# A nanobody against the acidic surface of YfcL

An aspartate in a loop of the bacterial YfcL family protein marks the site considered here. The helices around it carry more acidic side chains, along with a hydrophobic patch that includes a tryptophan.

Target sequence: MLDPLAARGEAIHKALLAMESECAEVDLFPLGYMIPQVELVLENADYAADDVVAEDFDATFEEWMHHAFAQDSMSVDDRERIGELWTEVRKRAQTTVGA

Starting nanobody: EVQLVESGGGVVQPGRSLRLSCAASGFFVLLAPMHWVRQAPGKGLEWIGNIINPRRIKYNPSLKSLVTISRDDSTNTLYLQMNSLRAEDTAIYYCARSKRGTSITGIDTDPFDYWGKGTLVTVSS

Predicted structure:
């Protein structure tokens, strides 16, 4: 069964883990914050495969992160660095997933 | 504890508009398939639509021109805007969350695992 939202989320998760393994020390917190959040969205998002496309994972995760930032009183600097890393991982996951 | 509480129902005249709210607690609406469903007196359930994210909203084709579904993630609230109301729109309106892995052949199973208590809309002149 093909679930494009879950497949996209799994590709994002894999790319984040790779980025974490190669990152500078300053990126350990931003990446370490994002990785469990991807796991939570994948575990709890329950959409029918026929109703979604891969990009819906990204939209859902972005809404989730906005909510999480407010809940955790995330600093402006950390939100900005997470945003930059989010842009990078989206590119990596798109390249890695190929066809 | 999962709770869904609808509000905003009441008596309205034909041709008027009404917005219903569904306040959710115990889970995040942005992570679950959320639906609006209604039941007219003596009738079965009628699916109105669902929302996955702001760019991915689906409607019952027969109601598409009359309703708009939206969501506010900061208040964890789902909305149903209804326009040009008719007497046949009189119903109890529910918000509901889909069961994981809902079977289309499950004639004896409810496709939703959590329901609000409903809010009554009466369209009457």
């Amino acid at each position: 069964m093909l679930d494009p939202l879950a497949a996209r989320g799994e590709a994002i998760h894999k790319a984040l883990l790779a980025m974490e393994s190669e990152c500078a020390e300053v990126d350990l917190f931003p990446l370490g914050y994002m990785i469990p959040q991807v796991e939570l969205v994948l575990e709890n998002a329950d959409y029918a495969a026929d109703d979604v496309v891969a990009e819906d994972f990204d939209a859902t995760f972005e809404e989730w992160m906005h909510h999480a930032f407010a809940q955790d009183s995330m600093s402006v600097d950390d939100r900005e660095r997470i945003g930059e890393l989010w842009t990078e991982v989206r590119k990596r996951a798109q390249t890695t997933v190929g066809a | 504890e999962v709770q869904l509480v609808e509000s905003g129902g009441g008596v309205v005249q034909p041709g008027r508009s009404l917005r219903l709210s569904c306040a959710a607690s115990g889970f995040f609406v942005l992570l679950a398939p959320m639906h609006w469903v209604r039941q007219a007196p003596g009738k079965g359930l009628e699916w109105i639509g669902n929302i996955i994210n702001p760019r991915r909203i689906k409607y019952n084709p027969s109601l598409k021109s009359l309703v708009t579904i939206s969501r506010d993630d900061s208040t964890n609230t789902l909305y149903l805007q209804m326009n040009s109301l008719r007497a046949e729109d009189t119903a109890i309106y529910y918000c509901a969350r889909s069961k994981r892995g809902t079977s289309i052949t499950g004639i004896d199973t409810d496709p939703f695992d959590y329901w609000g208590k409903g809010t009554l809309v009466t369209v009457s002149s």

All structures and binding changes described here are computed predictions, not laboratory measurements. Residues are numbered sequentially along each chain, not by an antibody scheme.

In the starting complex, that aspartate, target D46, forms a salt bridge with R100 in the binder's CDR3. In CDR1, F28, L30 and L31 cover target W64, while P33 rests against target D46 and Y47. CDR2 reaches target D56 through N53 and R56. Each variant is made from the best design so far and compared with it, and only mutations that improve the prediction are carried forward.

## Around the target loop

R100N, in CDR3, is predicted to diminish binding. The arginine lies against target D46 and pairs with its charge, whereas the asparagine variant cannot be placed reliably. A short, neutral side chain probably engages the aspartate less well.

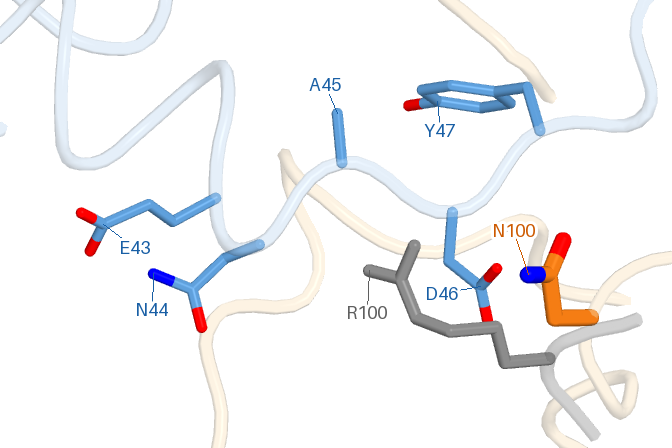
R100N near target D46 and Y47, with the old side chain in gray, the new one in orange and target residues in blue. Here and below, any dashes link polar atoms that lie close in one sampled model; a bond that most other predictions lack is treated as absent in the text.

A32K, in CDR1, gives a better predicted binder and is carried forward. Alanine only grazes target Y47, while lysine lies along target N44 and hydrogen-bonds to its backbone. This polar contact appears to outweigh the loss of the hydrogen bonds from the backbones of binder L30 and I52 to target Y47.

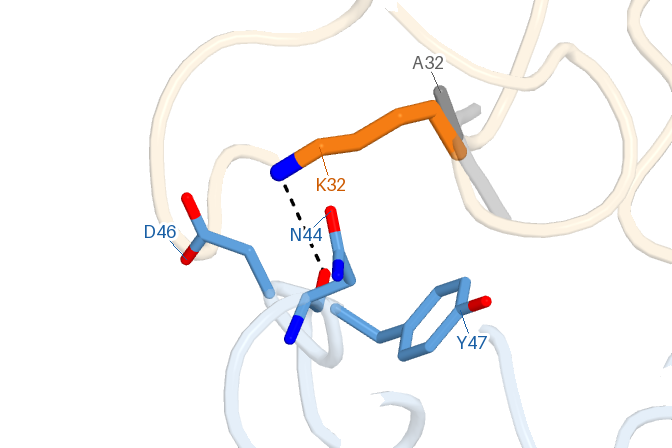
A32K with target N44, D46 and Y47.

K32L is predicted to diminish binding sharply. Leucine's side chain cannot donate the hydrogen bond that lysine makes to target N44. This may contribute, although the new geometry is too uncertain to interpret.

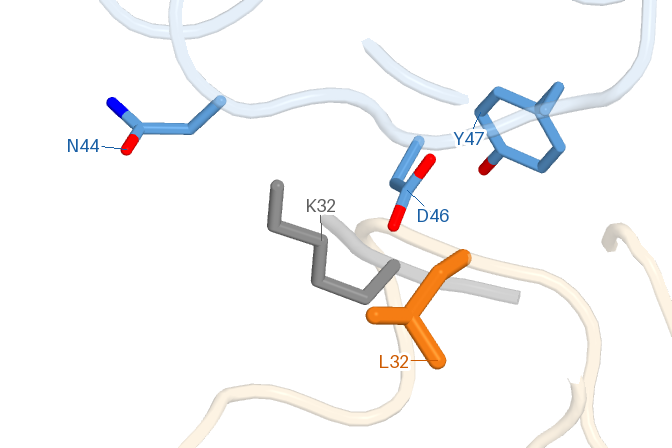
K32L with target N44, D46 and Y47.

S103Y, in CDR3, yields a poorer predicted binder. Serine scarcely reaches target A48, and tyrosine settles against it. The added contact does not explain the decline.

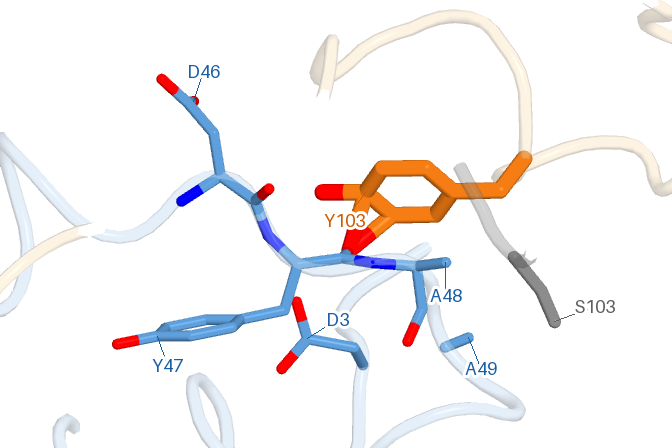
S103Y near target Y47, A48 and A49, with the old binder laid onto the new pose.

I52L, in CDR2, is predicted to diminish binding. Isoleucine fits against target Y47, D51 and V52, of which leucine keeps only Y47. Binder K32 gains contact with target D46, but binder L31 loses target V41 and N44. Since the two side chains are isomers, the position of the branch seems to matter.

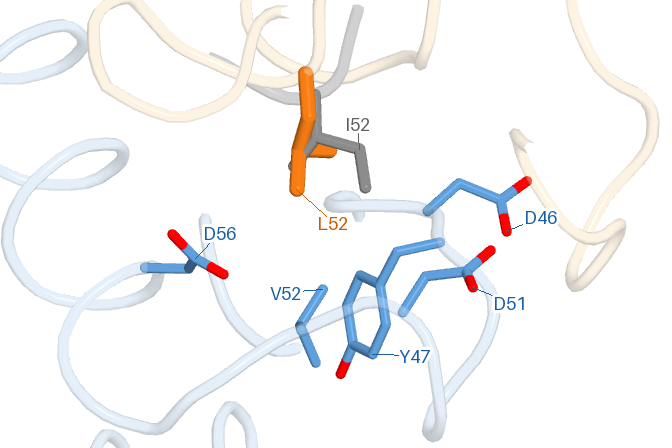
I52L with target Y47, D51 and V52.

With P33F, in CDR1, the nanobody is a far poorer predicted binder. Proline contacts target Y47, and phenylalanine extends this to target D51 and V52. The backbones of binder F33 and L31 also gain hydrogen bonds to the backbone of target D46. However, binder I52 loses target Y47 and picks up target D56, suggesting that the large ring crowds the surface I52 occupies.

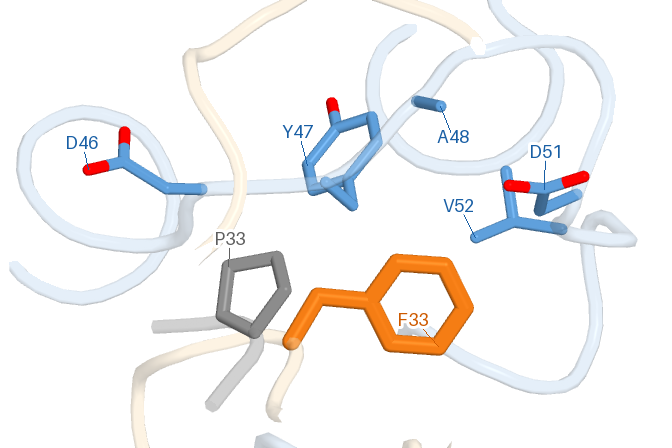
P33F with target D46, Y47, D51 and V52.

## The acidic residues facing CDR2 and CDR3

R56L, in CDR2, is predicted to diminish binding greatly. The arginine forms a salt bridge with target D56, and the leucine variant has no dependable placement. Loss of the charge pair is the likely cause.

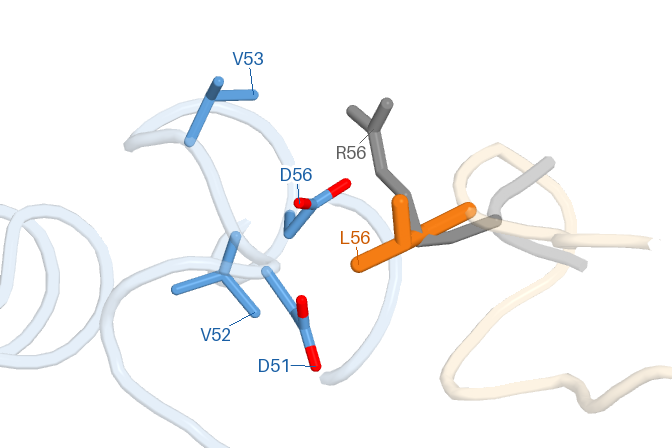
R56L with target D51, V53 and D56.

G101Q, in CDR3, makes a poorer predicted binder. Glycine hydrogen-bonds through its backbone to target D46, whereas glutamine holds no consistent contact with the target. Glycine's small size and flexibility may be what allow this close approach.

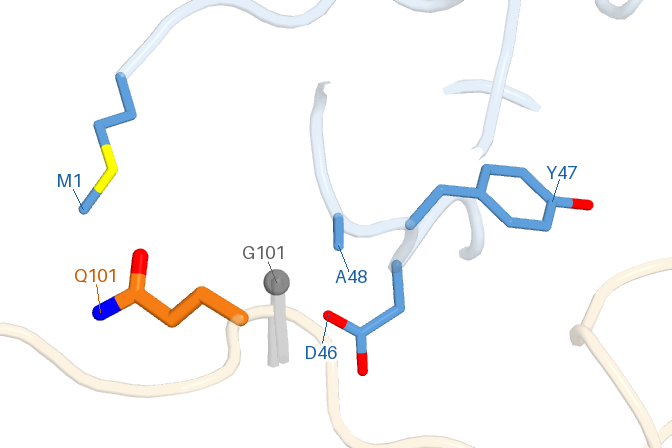
G101Q with target D46, Y47 and A48.

P54S, in CDR2, is predicted to boost binding and joins A32K in the best design so far. Proline simply rests against target E63, while serine hydrogen-bonds to it through both backbone and side chain. A carboxylate needs hydrogen-bond donors, and serine supplies the backbone NH and hydroxyl that proline lacks, which plausibly explains the gain.

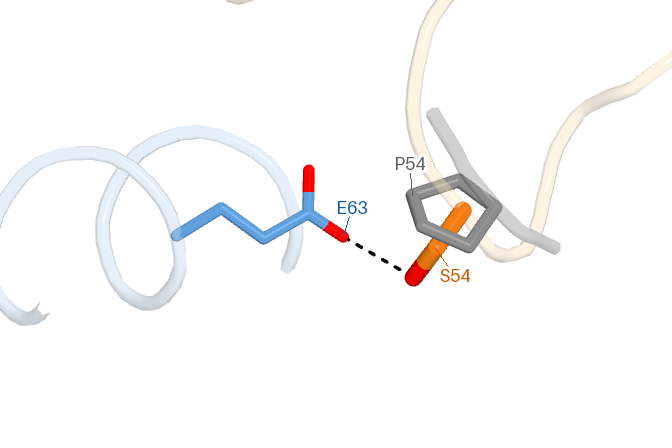
P54S beside target E63.

R56Y gives a far poorer predicted binder. Arginine lies against target D56 and forms a salt bridge with it, but the tyrosine variant's position is uncertain. A large side chain with a hydroxyl apparently cannot stand in for the positive charge.

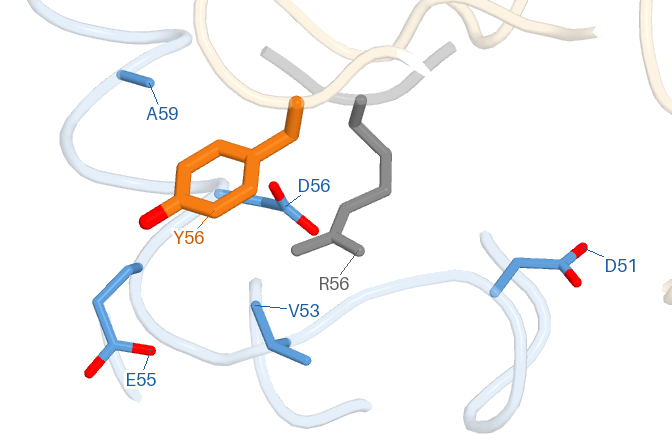
R56Y with target V53, E55, D56 and A59.

R56L, now in the presence of binder S54, is again predicted to diminish binding greatly. The salt bridge disappears, and leucine only brushes target D51 and D56. Binder K58 gains a hydrogen bond to the backbone of target D51, while binder R55 loses contact with target A59. Every replacement of R56 thus points to a need for its charge.

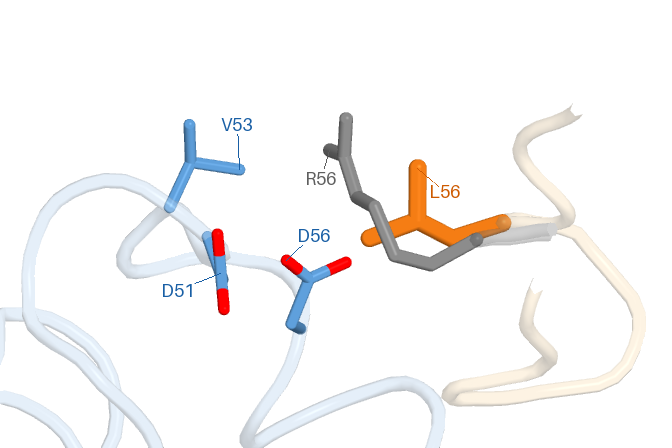
R56L beside target D51, V53 and D56.

R100K, in CDR3, leaves predicted binding about the same and is not retained. In the best design so far, the arginine touches target D46 without a salt bridge, and lysine does likewise. The salt bridge between binder K58 and target D51 is lost at no evident cost.

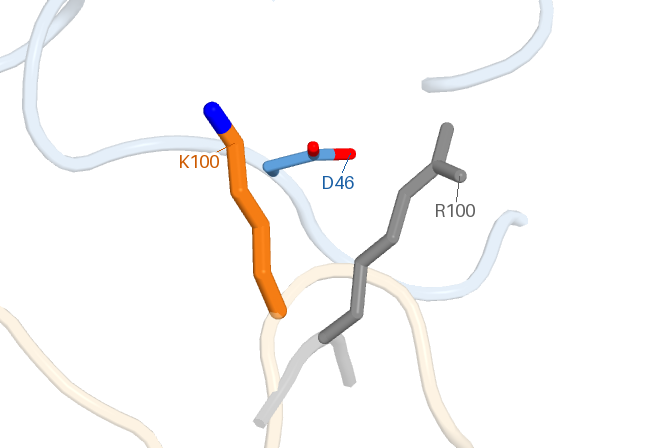
R100K beside target D46.

R100H is a comparable predicted binder, so arginine stays. Histidine keeps the contact with target D46 and adds a hydrogen bond, while binder G101 loses its backbone pairing with that residue. These changes may cancel, and a full positive charge seems dispensable at position 100 in this design.

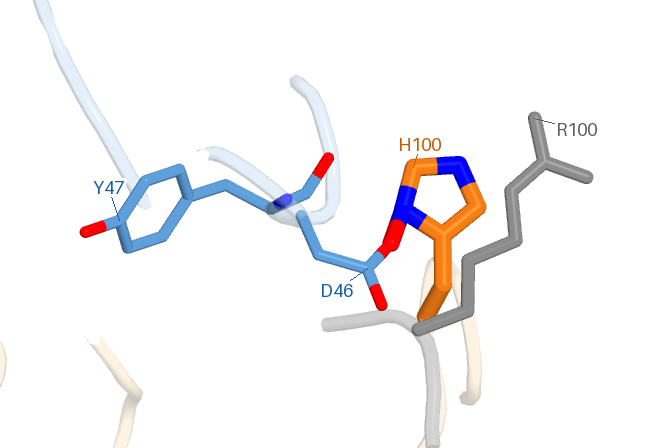
R100H with target D46 and Y47.

## CDR1 and CDR3, from the hydrophobic patch to the loop

L31I, in CDR1, is predicted to diminish binding. Leucine contacts target L40, N44 and W64, but isoleucine, which branches nearer the backbone, misses L40. Binder R55 also loses its contact with target A59 and its salt bridge to target E62, and binder G101 loses its backbone pairing with target D46. A small change of shape may therefore shift how the whole nanobody sits.

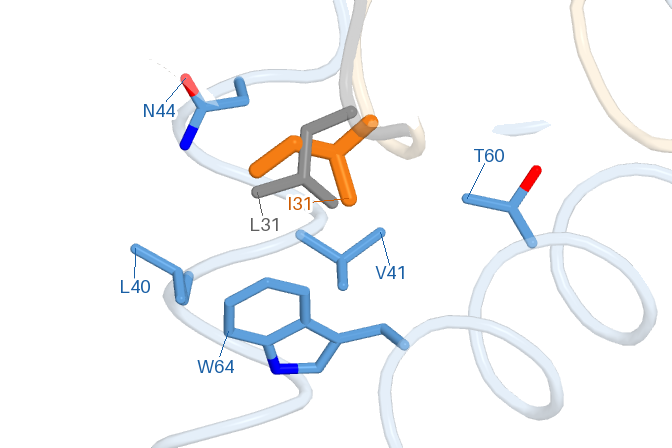
L31I with target L40, V41, N44 and W64.

P33S is predicted to boost binding greatly and is carried forward. Serine keeps proline's contact with target Y47, and the backbones of binder S33 and L31 now hydrogen-bond to the backbone of target D46. Binder K32 gains a salt bridge to the same aspartate. In exchange, binder I52 loses target Y47, and binder G101 loses its backbone pairing with target D46.

Removing proline frees a backbone NH, but P33F makes the same new backbone bonds with the opposite outcome. The benefit therefore seems to require a small side chain as well.

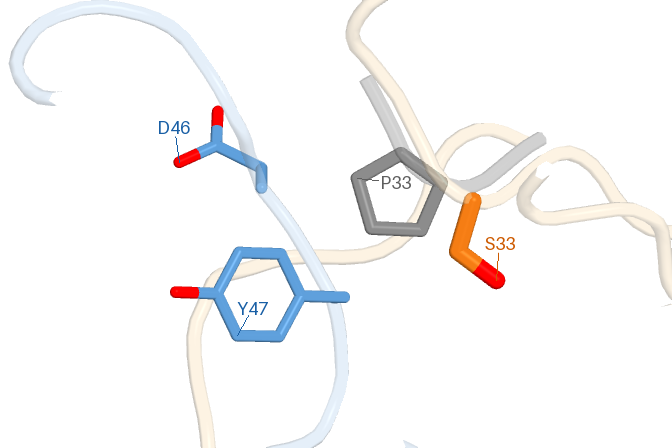
P33S with target D46 and Y47.

T102S, in CDR3, leaves predicted binding essentially unchanged and is not kept. Threonine skims target A48, A49 and D50, while serine forms a backbone-to-backbone hydrogen bond with target A49. The extra bond brings no clear advantage.

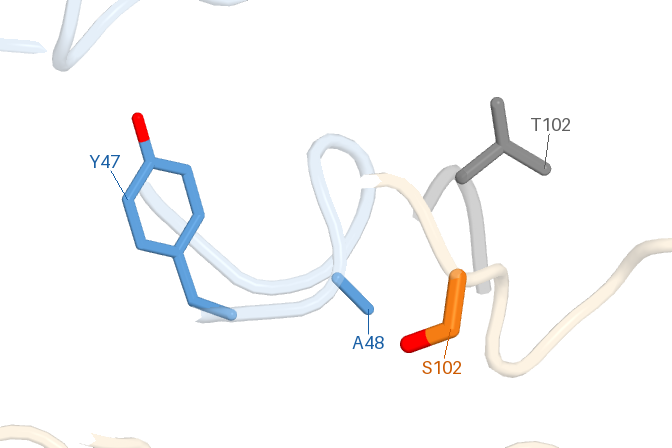
T102S near target Y47 and A48, with the old binder laid onto the new pose.

K32V, in CDR1, produces a poorer predicted binder. Valine still touches target D46 but lacks lysine's salt bridge to it and its hydrogen bond to the backbone of target N44. Binder R100 also trades a hydrogen bond to the backbone of target L42 for one from its own backbone to target D46. As with alanine and leucine, a nonpolar side chain seems unable to replace lysine's charged tip.

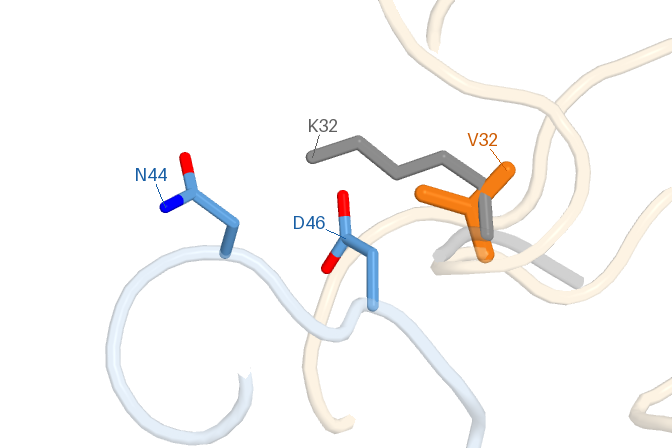
K32V with target N44 and D46.

S103R, in CDR3, makes little difference to predicted binding and is not adopted. Serine has only glancing contact with target A48 and D50, and arginine finds no lasting partner. Even on an acidic target, positive charge appears to add little unless it is positioned to pair.

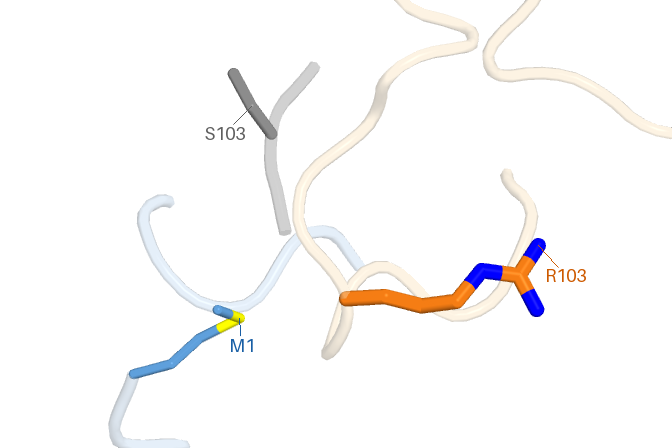
S103R and target M1, with the old binder laid onto the new pose.

## The whole interface

The best design overall is A32K + P33S + P54S, a far better predicted binder than the starting nanobody, and its interface is modelled with confidence.

Final sequence: EVQLVESGGGVVQPGRSLRLSCAASGFFVLLKSMHWVRQAPGKGLEWIGNIINSRRIKYNPSLKSLVTISRDDSTNTLYLQMNSLRAEDTAIYYCARSKRGTSITGIDTDPFDYWGKGTLVTVSS

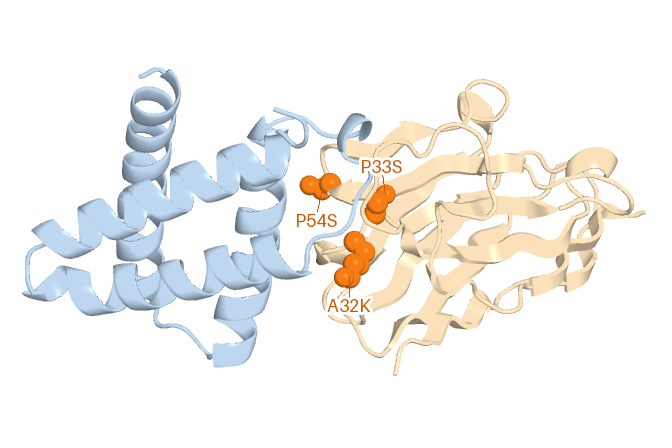
The final complex, with the target in pale blue, the binder in pale orange and the side chains that differ from the start as orange spheres.

The predictions favor a binder that engages both the backbone and the charge of target D46. In CDR1, this means a small residue with a free backbone NH at position 33, such as serine, and lysine at 32 to reach target N44 and D46. Beside them, leucine is preferred to isoleucine at 31, where it joins binder F28 and L30 over target W64.

In CDR2, the predictions favor isoleucine at 52 against target D51 and V52, a hydrogen-bond donor such as serine at 54 for target E63, and arginine at 56 for target D56. In CDR3, they favor glycine at 101 and accept arginine, lysine or histidine at 100, while the mutations tried at 102 and 103 offer no gain.

The changes to avoid, by these predictions, are chiefly a bulky ring at binder position 33, an uncharged residue at 56 and a nonpolar one at 32. Asparagine at 100, glutamine at 101, tyrosine at 103 and exchanges of leucine and isoleucine at 31 or 52 are also disfavored.